# A nanobody on the sheet of a threonine/serine exporter-like domain

The target is a Lachnospiraceae protein containing a threonine/serine exporter-like N-terminal domain. Its site is a set of β-strands, with an adjoining loop and helix.

Target sequence: MENEDKKVLDLSMEAGRILLDAGAEIFRVEETIKRIAMAFGIEKCSPFVMSTGIFLTAENEEGEMYASVKHIPIQGAKLHRIAAVNQLSREIVEGKYTIEEAEKKTGRN

Starting nanobody: EVQLVESGGGLVRAGGSLRLSCAASLRPSSSYVYLFGWFRQDPGKEREFVAAISWNGGSTSYPDSVKGRFTISKDNARNAVYLQMNNLKPEDTAVYYCAVVVVRRGTLERSAYWGQGTQVTVSS

This is the structural model for those sequences.
Amino acid sequence: MENEDKKVLDLSMEAGRILLDAGAEIFRVEETIKRIAMAFGIEKCSPFVMSTGIFLTAENEEGEMYASVKHIPIQGAKLHRIAAVNQLSREIVEGKYTIEEAEKKTGRN
Amino acid sequence: EVQLVESGGGLVRAGGSLRLSCAASLRPSSSYVYLFGWFRQDPGKEREFVAAISWNGGSTSYPDSVKGRFTISKDNARNAVYLQMNNLKPEDTAVYYCAVVVVRRGTLERSAYWGQGTQVTVSS
Repeated sequence: MENEDKKVLDLSMEAGRILLDAGAEIFRVEETIKRIAMAFGIEKCSPFVMSTGIFLTAENEEGEMYASVKHIPIQGAKLHRIAAVNQLSREIVEGKYTIEEAEKKTGRN
Repeated sequence: EVQLVESGGGLVRAGGSLRLSCAASLRPSSSYVYLFGWFRQDPGKEREFVAAISWNGGSTSYPDSVKGRFTISKDNARNAVYLQMNNLKPEDTAVYYCAVVVVRRGTLERSAYWGQGTQVTVSS
């Protein structure tokens, strides 16, 4: 039903995962997840980083709740990955990409 | 407040299986969303995520280290979650904790509750 909302939340979670895996501060990870979700129309979003997991709940315009958890492997800080995701996040907030385009940008290639 | 009680831990040989249970003292409400998880911790190390399940949709998540060997499941009638652990390895030895994240709809206020843990020891 809300396949597009799931795509938005998956994108937000992947950005958060990359940041956390790269050693970003938890506050920044949660803020980035919220900003990306909001940019694509999901304004009620509650990320919660807990150990090596990111717990995400969100509520769409129709009041439907979504919940997801993603594991983050422990790795050292990688500043270039942090900078890349931060730049992508800014461009998303500016409206530069569709959800599909943003998904490709979070891929390794 | 929510209380979580783990059980099912113990000593098992490598290659064996265990099933952990987590009973929750809560009455699920449509006003809240619930995410249950299992975590584990060796002394002196940070707690590690092991498995999670969303209560509403039943979706699950696992790290690569346990994927294919561990399965989280839920029982709505008993307000319980389970962790089936197969093909256990010595590196799975840890205290295993159940946790729940409870999020209120609308406001998105959140709370997290932890169980007291159950020891799992895998001998070679």

Every structure and binding outcome here comes from computation, not experiment. Numbering is sequential along each chain rather than by an antibody scheme. Each step swaps binder residues in the parent, the best design so far.

## The CDR3 loop and the strands beneath it

The first step combines L35R and V103I. Leu35, in CDR1, rests on target Phe55, Thr57 and Ala67, while Val103, in CDR3, grazes Thr57. Predicted affinity falls relative to the parent. No reliable pose emerges, perhaps because arginine brings a charge onto a largely nonpolar patch.

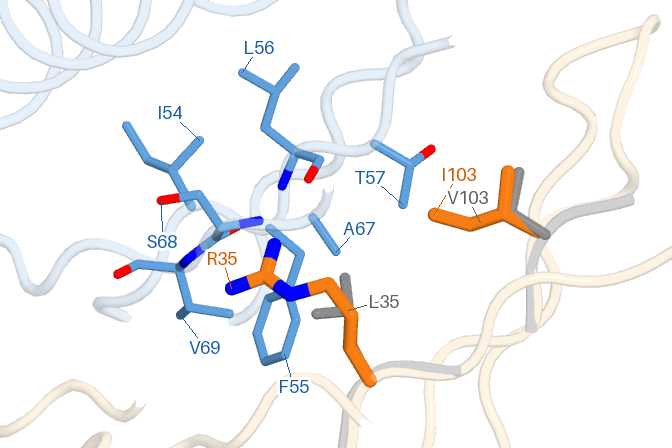
L35R and V103I, laid onto the parent's pose near target Phe55, Thr57 and Ala67, with old side chains gray, new ones orange and target residues blue. The close-ups each come from a single predicted structure, whose polar contacts are dashed; the text goes by what most predictions agree on, which may be fewer bonds.

Next come L108F and R110W. Leu108 lies along target Lys44, Cys45 and Ser46. Arg110 forms a salt bridge with target Glu30, hydrogen-bonds to the Pro47 backbone and leans on Phe48. The modelled binder holds less firmly. Its placement is uncertain, but tryptophan cannot replace the charge pairing.

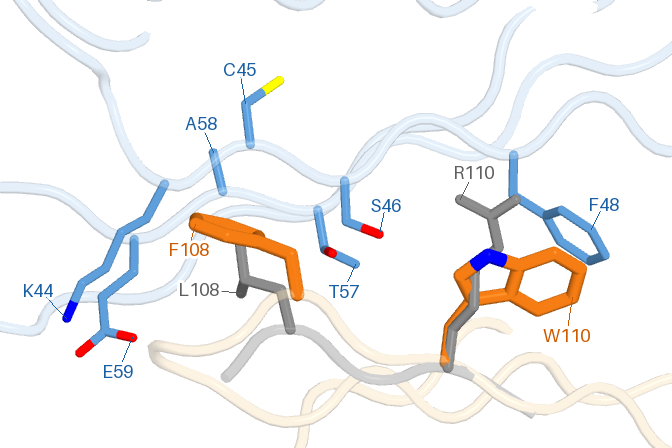
L108F and R110W, laid onto the parent's pose near target Lys44, Ser46 and Phe48.

V101M and V103L change the valine on target Phe48 and Phe55 and the one beside Thr57. Computed binding is reduced. With no dependable pose, crowding by the longer side chains is only a guess.

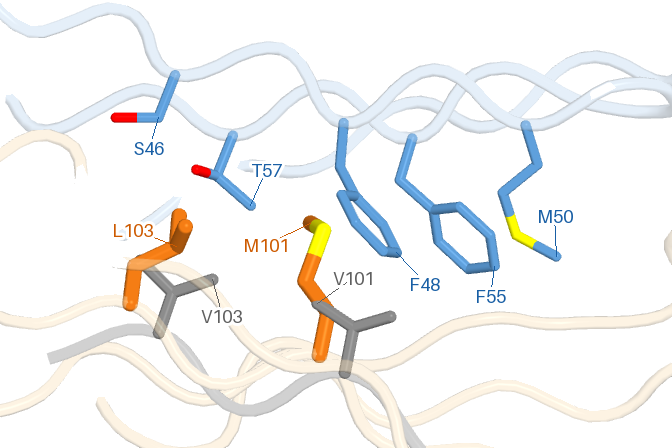
V101M and V103L beside target Phe48, Phe55 and Thr57.

Consider R105V with L108D. Arg105 pairs with target Glu59 and touches Gly63 and Met65, while Leu108 covers Lys44 to Ser46. Predicted affinity is lowered, and the pose is unresolved. Losing a positive charge and adding a negative one near Glu59 may be unfavorable.

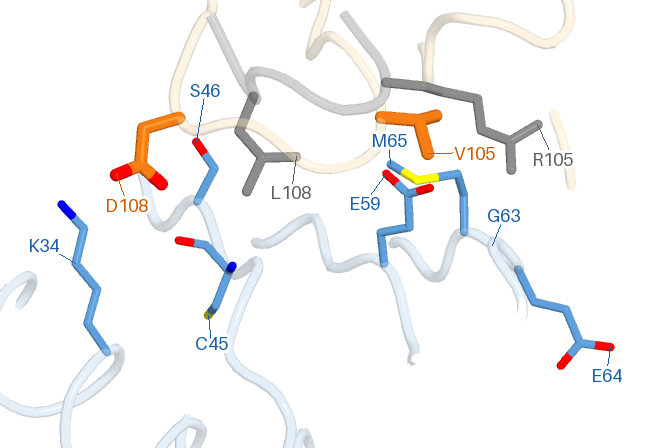
R105V and L108D, laid onto the parent's pose near target Ser46, Glu59 and Met65.

S30P changes a serine with no steady target contact, and V101I enlarges the valine on target Phe48 and Phe55. The binder is expected to hold about as firmly. No trustworthy pose is available to explain this, and the starting design remains the parent.

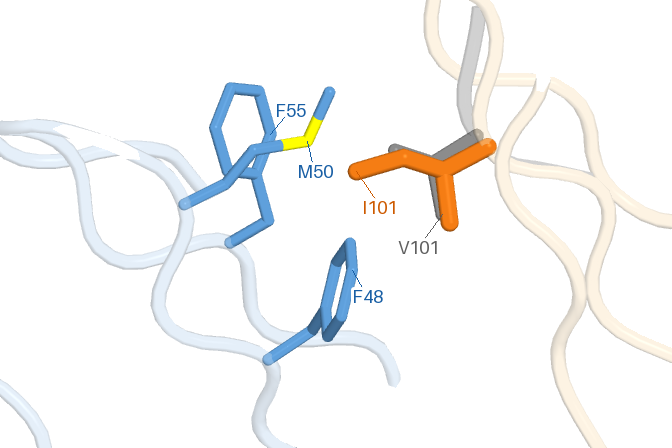
V101I beside target Phe48, Met50 and Phe55.

## CDR1, CDR2 and the edges of the site

V33Y and S61F follow. Val33 touches target Met65, while Ser61, in CDR2, contacts target Val69 and hydrogen-bonds to its backbone. Predicted binding improves greatly, making this the new parent. Tyr33 spans target Thr57, Glu59 and Met65 and hydrogen-bonds to Glu59, which loses its salt bridge with binder Arg105. Phe61 covers target Ala67, Ser68 and Val69. Broad rings plausibly suit this sheet, though the gain belongs to the pair.

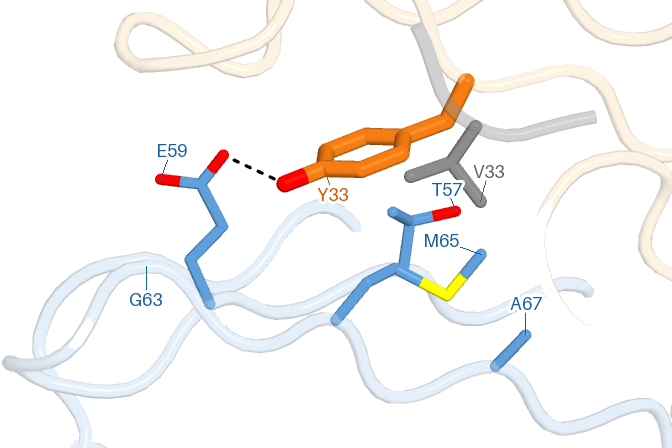
V33Y beside target Thr57, Glu59 and Met65.

Take L35I with F61L. Leu35 now rests on target Phe55, and Phe61 on Ala67 to Val69. Computed affinity drops sharply, with no reliable pose. Leucine may be a poor substitute for the flat ring.

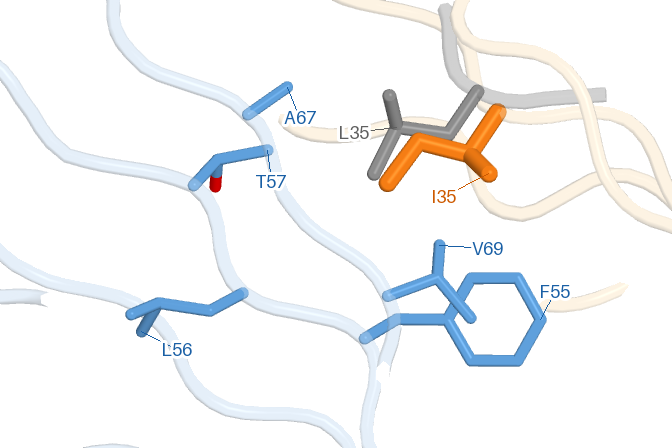
L35I near target Phe55, Thr57 and Ala67.

F61Y adds a hydroxyl to that ring, and L108T shortens the leucine on target Lys44, Cys45, Ser46 and Glu59. The modelled binder holds less firmly. Tyr61 keeps the ring's contacts and hydrogen-bonds to the target's Ala67 backbone. Thr108 retains its backbone bond to Ser46 but packs only against Lys44, and binder Tyr33 loses Glu59. These losses probably outweigh the polar contacts gained.

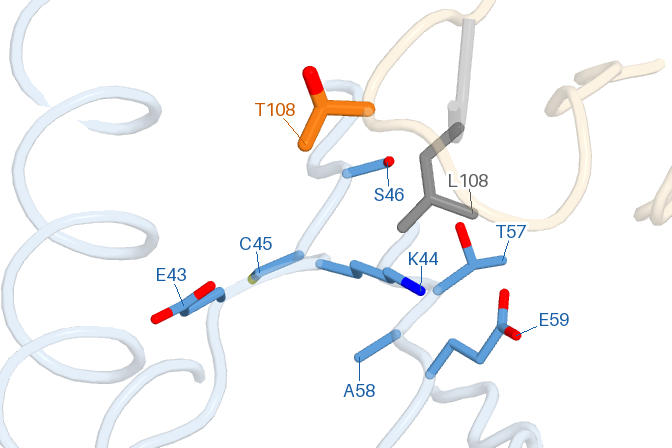
L108T near target Lys44, Ser46 and Glu59.

A52Y and A99G replace alanines lying against target Phe55 and Val69, and against Met50, respectively. Predicted binding is much reduced, and placement is uncertain. Tyrosine may not fit, or glycine may loosen the base of CDR3.

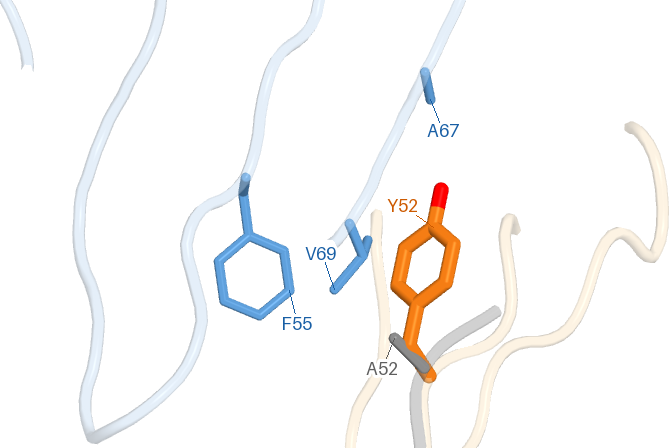
A52Y beside target Phe55, Ala67 and Val69.

Consider L35I with F61S, changing the leucine on target Phe55 and the ring on Ala67 to Val69. Expected affinity is far lower. No convincing pose results, but returning to serine presumably gives up the ring's coverage.

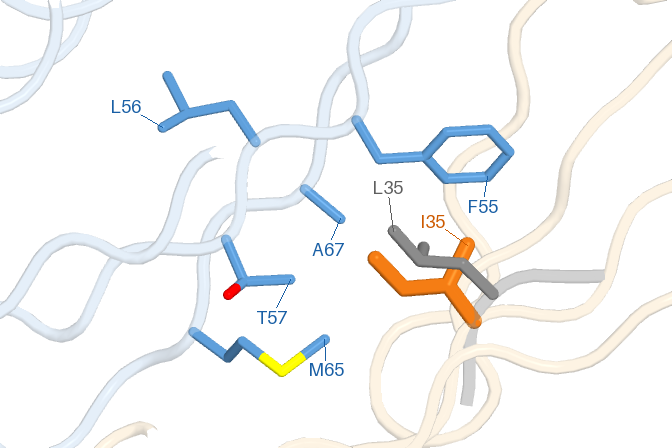
L35I near target Phe55, Met65 and Ala67.

Y33V removes the tyrosine on target Thr57, Glu59 and Met65, and R110Q removes the charge paired with Glu30. The binder is predicted to hold less firmly. Val33 reaches only Met65. Gln110 keeps the contacts with target Pro47 and Phe48 and hydrogen-bonds to Ser46, but the salt bridge is gone. Either loss could account for the decline.

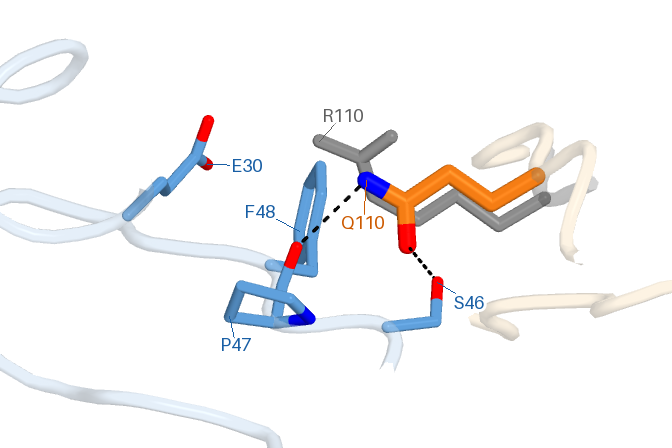
R110Q among target Glu30, Ser46, Pro47 and Phe48.

N56T and F61I alter the asparagine on target Met65 and the ring on Ala67 to Val69. Computed binding falls steeply, without a dependable pose. Every non-aromatic replacement of Phe61 accompanies a large loss, suggesting that the ring matters, although each has a partner swap.

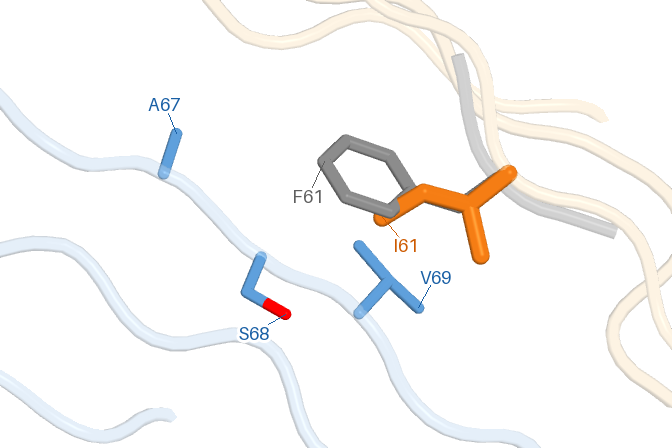
F61I beside target Ala67, Ser68 and Val69.

## From the helix across the sheet

Now take R105P and R110M. Arg105 only skims target Glu59 and Gly63 in this parent, whereas Arg110 engages Glu30, Pro47 and Phe48. Predicted affinity is greatly lowered, and the pose is unresolved. Methionine cannot form the salt bridge, and proline may also distort CDR3.

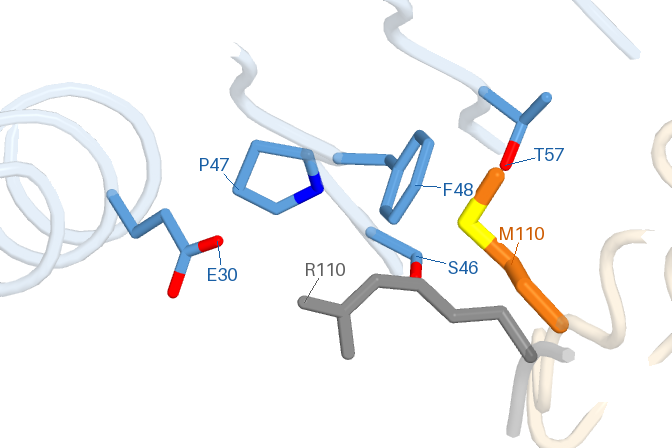
R110M near target Glu30, Pro47 and Phe48.

L35F and V103I enlarge the residues on target Phe55 and Thr57, respectively. The modelled binder holds far less firmly. It has no reliable placement, and one possible reason is too much bulk against the middle of the sheet.

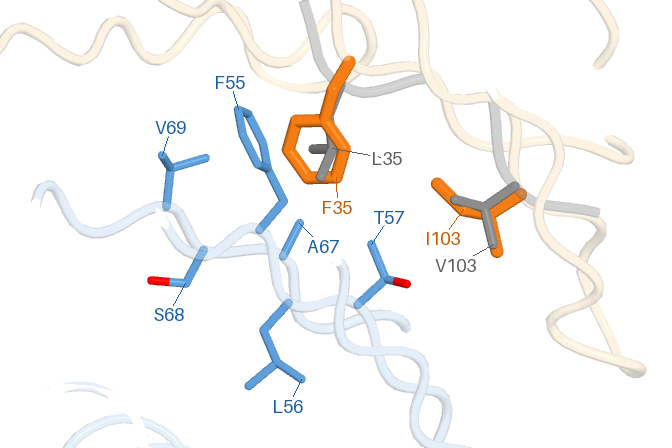
L35F and V103I near target Phe55, Thr57 and Ala67.

S54V changes a serine that brushes target Met65 and Ala67, while V101I extends the valine on Phe48 and Phe55. Predicted binding improves, and both swaps are carried forward. The new side chains keep the same neighbors, so their contacts explain little, though added nonpolar surface may help. Elsewhere, binder Glu46, Arg47 and Gly106 gain hydrogen bonds to target Ser51, Thr52 and Lys44, respectively, while binder Ala52 loses its packing.

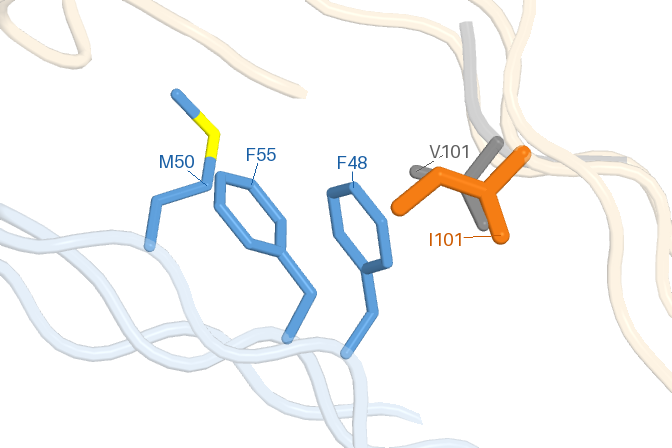
V101I against target Phe48, Met50 and Phe55.

Consider V103T with L108M. Val103 sits on target Thr57. Leu108 touches target Lys44 to Ser46, Ala58 and Glu59, with a backbone hydrogen bond to Ser46. Computed affinity rises, and this becomes the parent. Thr103 stays on Thr57. Met108 keeps the backbone bond and trades Cys45 for Thr57, while binder Gly106 loses its bond to Lys44. Flexible methionine may lie better across the two strands, and threonine adds polarity without bulk, but their effects cannot be separated.

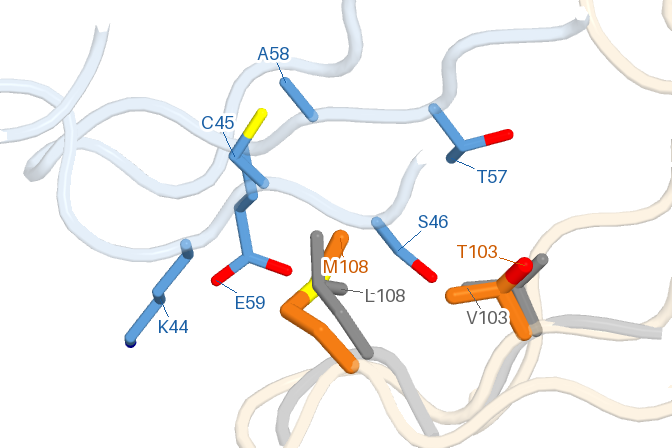
V103T and L108M near target Lys44, Ser46, Thr57 and Glu59.

P28F replaces a proline with no steady target contact, and L35I reshapes the leucine on target Phe55. The binder is expected to hold just about as firmly, so the parent stays. Phe28 finds no lasting partner, and Ile35 lightly touches target Phe55, Leu56, Thr57 and Ala67. Isoleucine seems tolerated here, which points to position 61 as the likelier cause of the earlier losses with L35I.

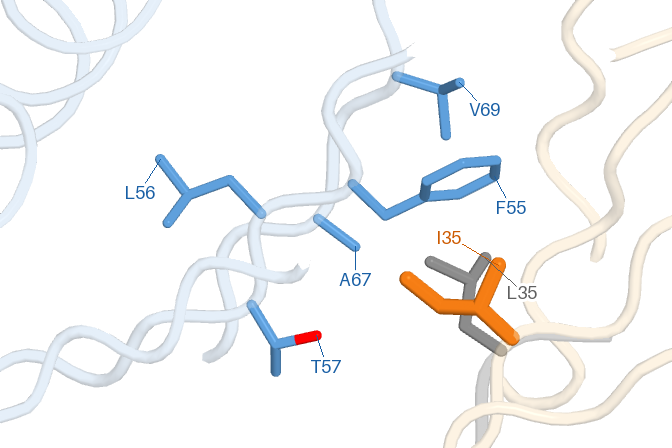
L35I near target Phe55, Leu56, Thr57 and Ala67.

## What the site asks of a binder

The best design carries V33Y, S54V, S61F, V101I, V103T and L108M. Its interface is modelled with confidence, and its predicted binding is far better than that of the start.

Final nanobody: EVQLVESGGGLVRAGGSLRLSCAASLRPSSSYYYLFGWFRQDPGKEREFVAAIVWNGGSTFYPDSVKGRFTISKDNARNAVYLQMNNLKPEDTAVYYCAVIVTRRGTMERSAYWGQGTQVTVSS

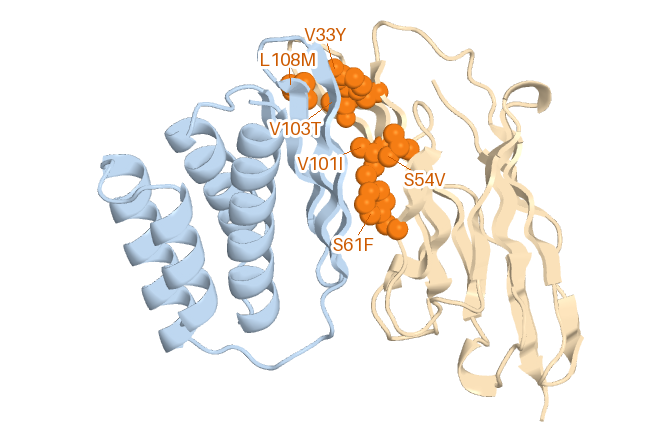
The final complex, with the target pale blue, the binder pale orange and side chains that differ from the start as orange spheres.

The predictions favor a nonpolar center with polar anchors around it. Binder Leu35, Ile101 and framework residues Phe39, Phe49 and Trp114 together cover target Phe48, Met50, Phe55 and Val69. Aromatic rings are favored on the flanks, with Tyr33 reaching target Glu59 and Phe61 lying over Ser68 and Val69. In CDR3, the preferred combination is a small residue at 103, a long nonpolar one at 108 and arginine at 110, opposite target Glu30.

Because the swaps come in pairs, these preferences are inferences. The predictions argue against removing either ring or the Arg110 charge, placing short polar residues at 108, putting arginine or phenylalanine at 35, and adding bulk at 52 or 103.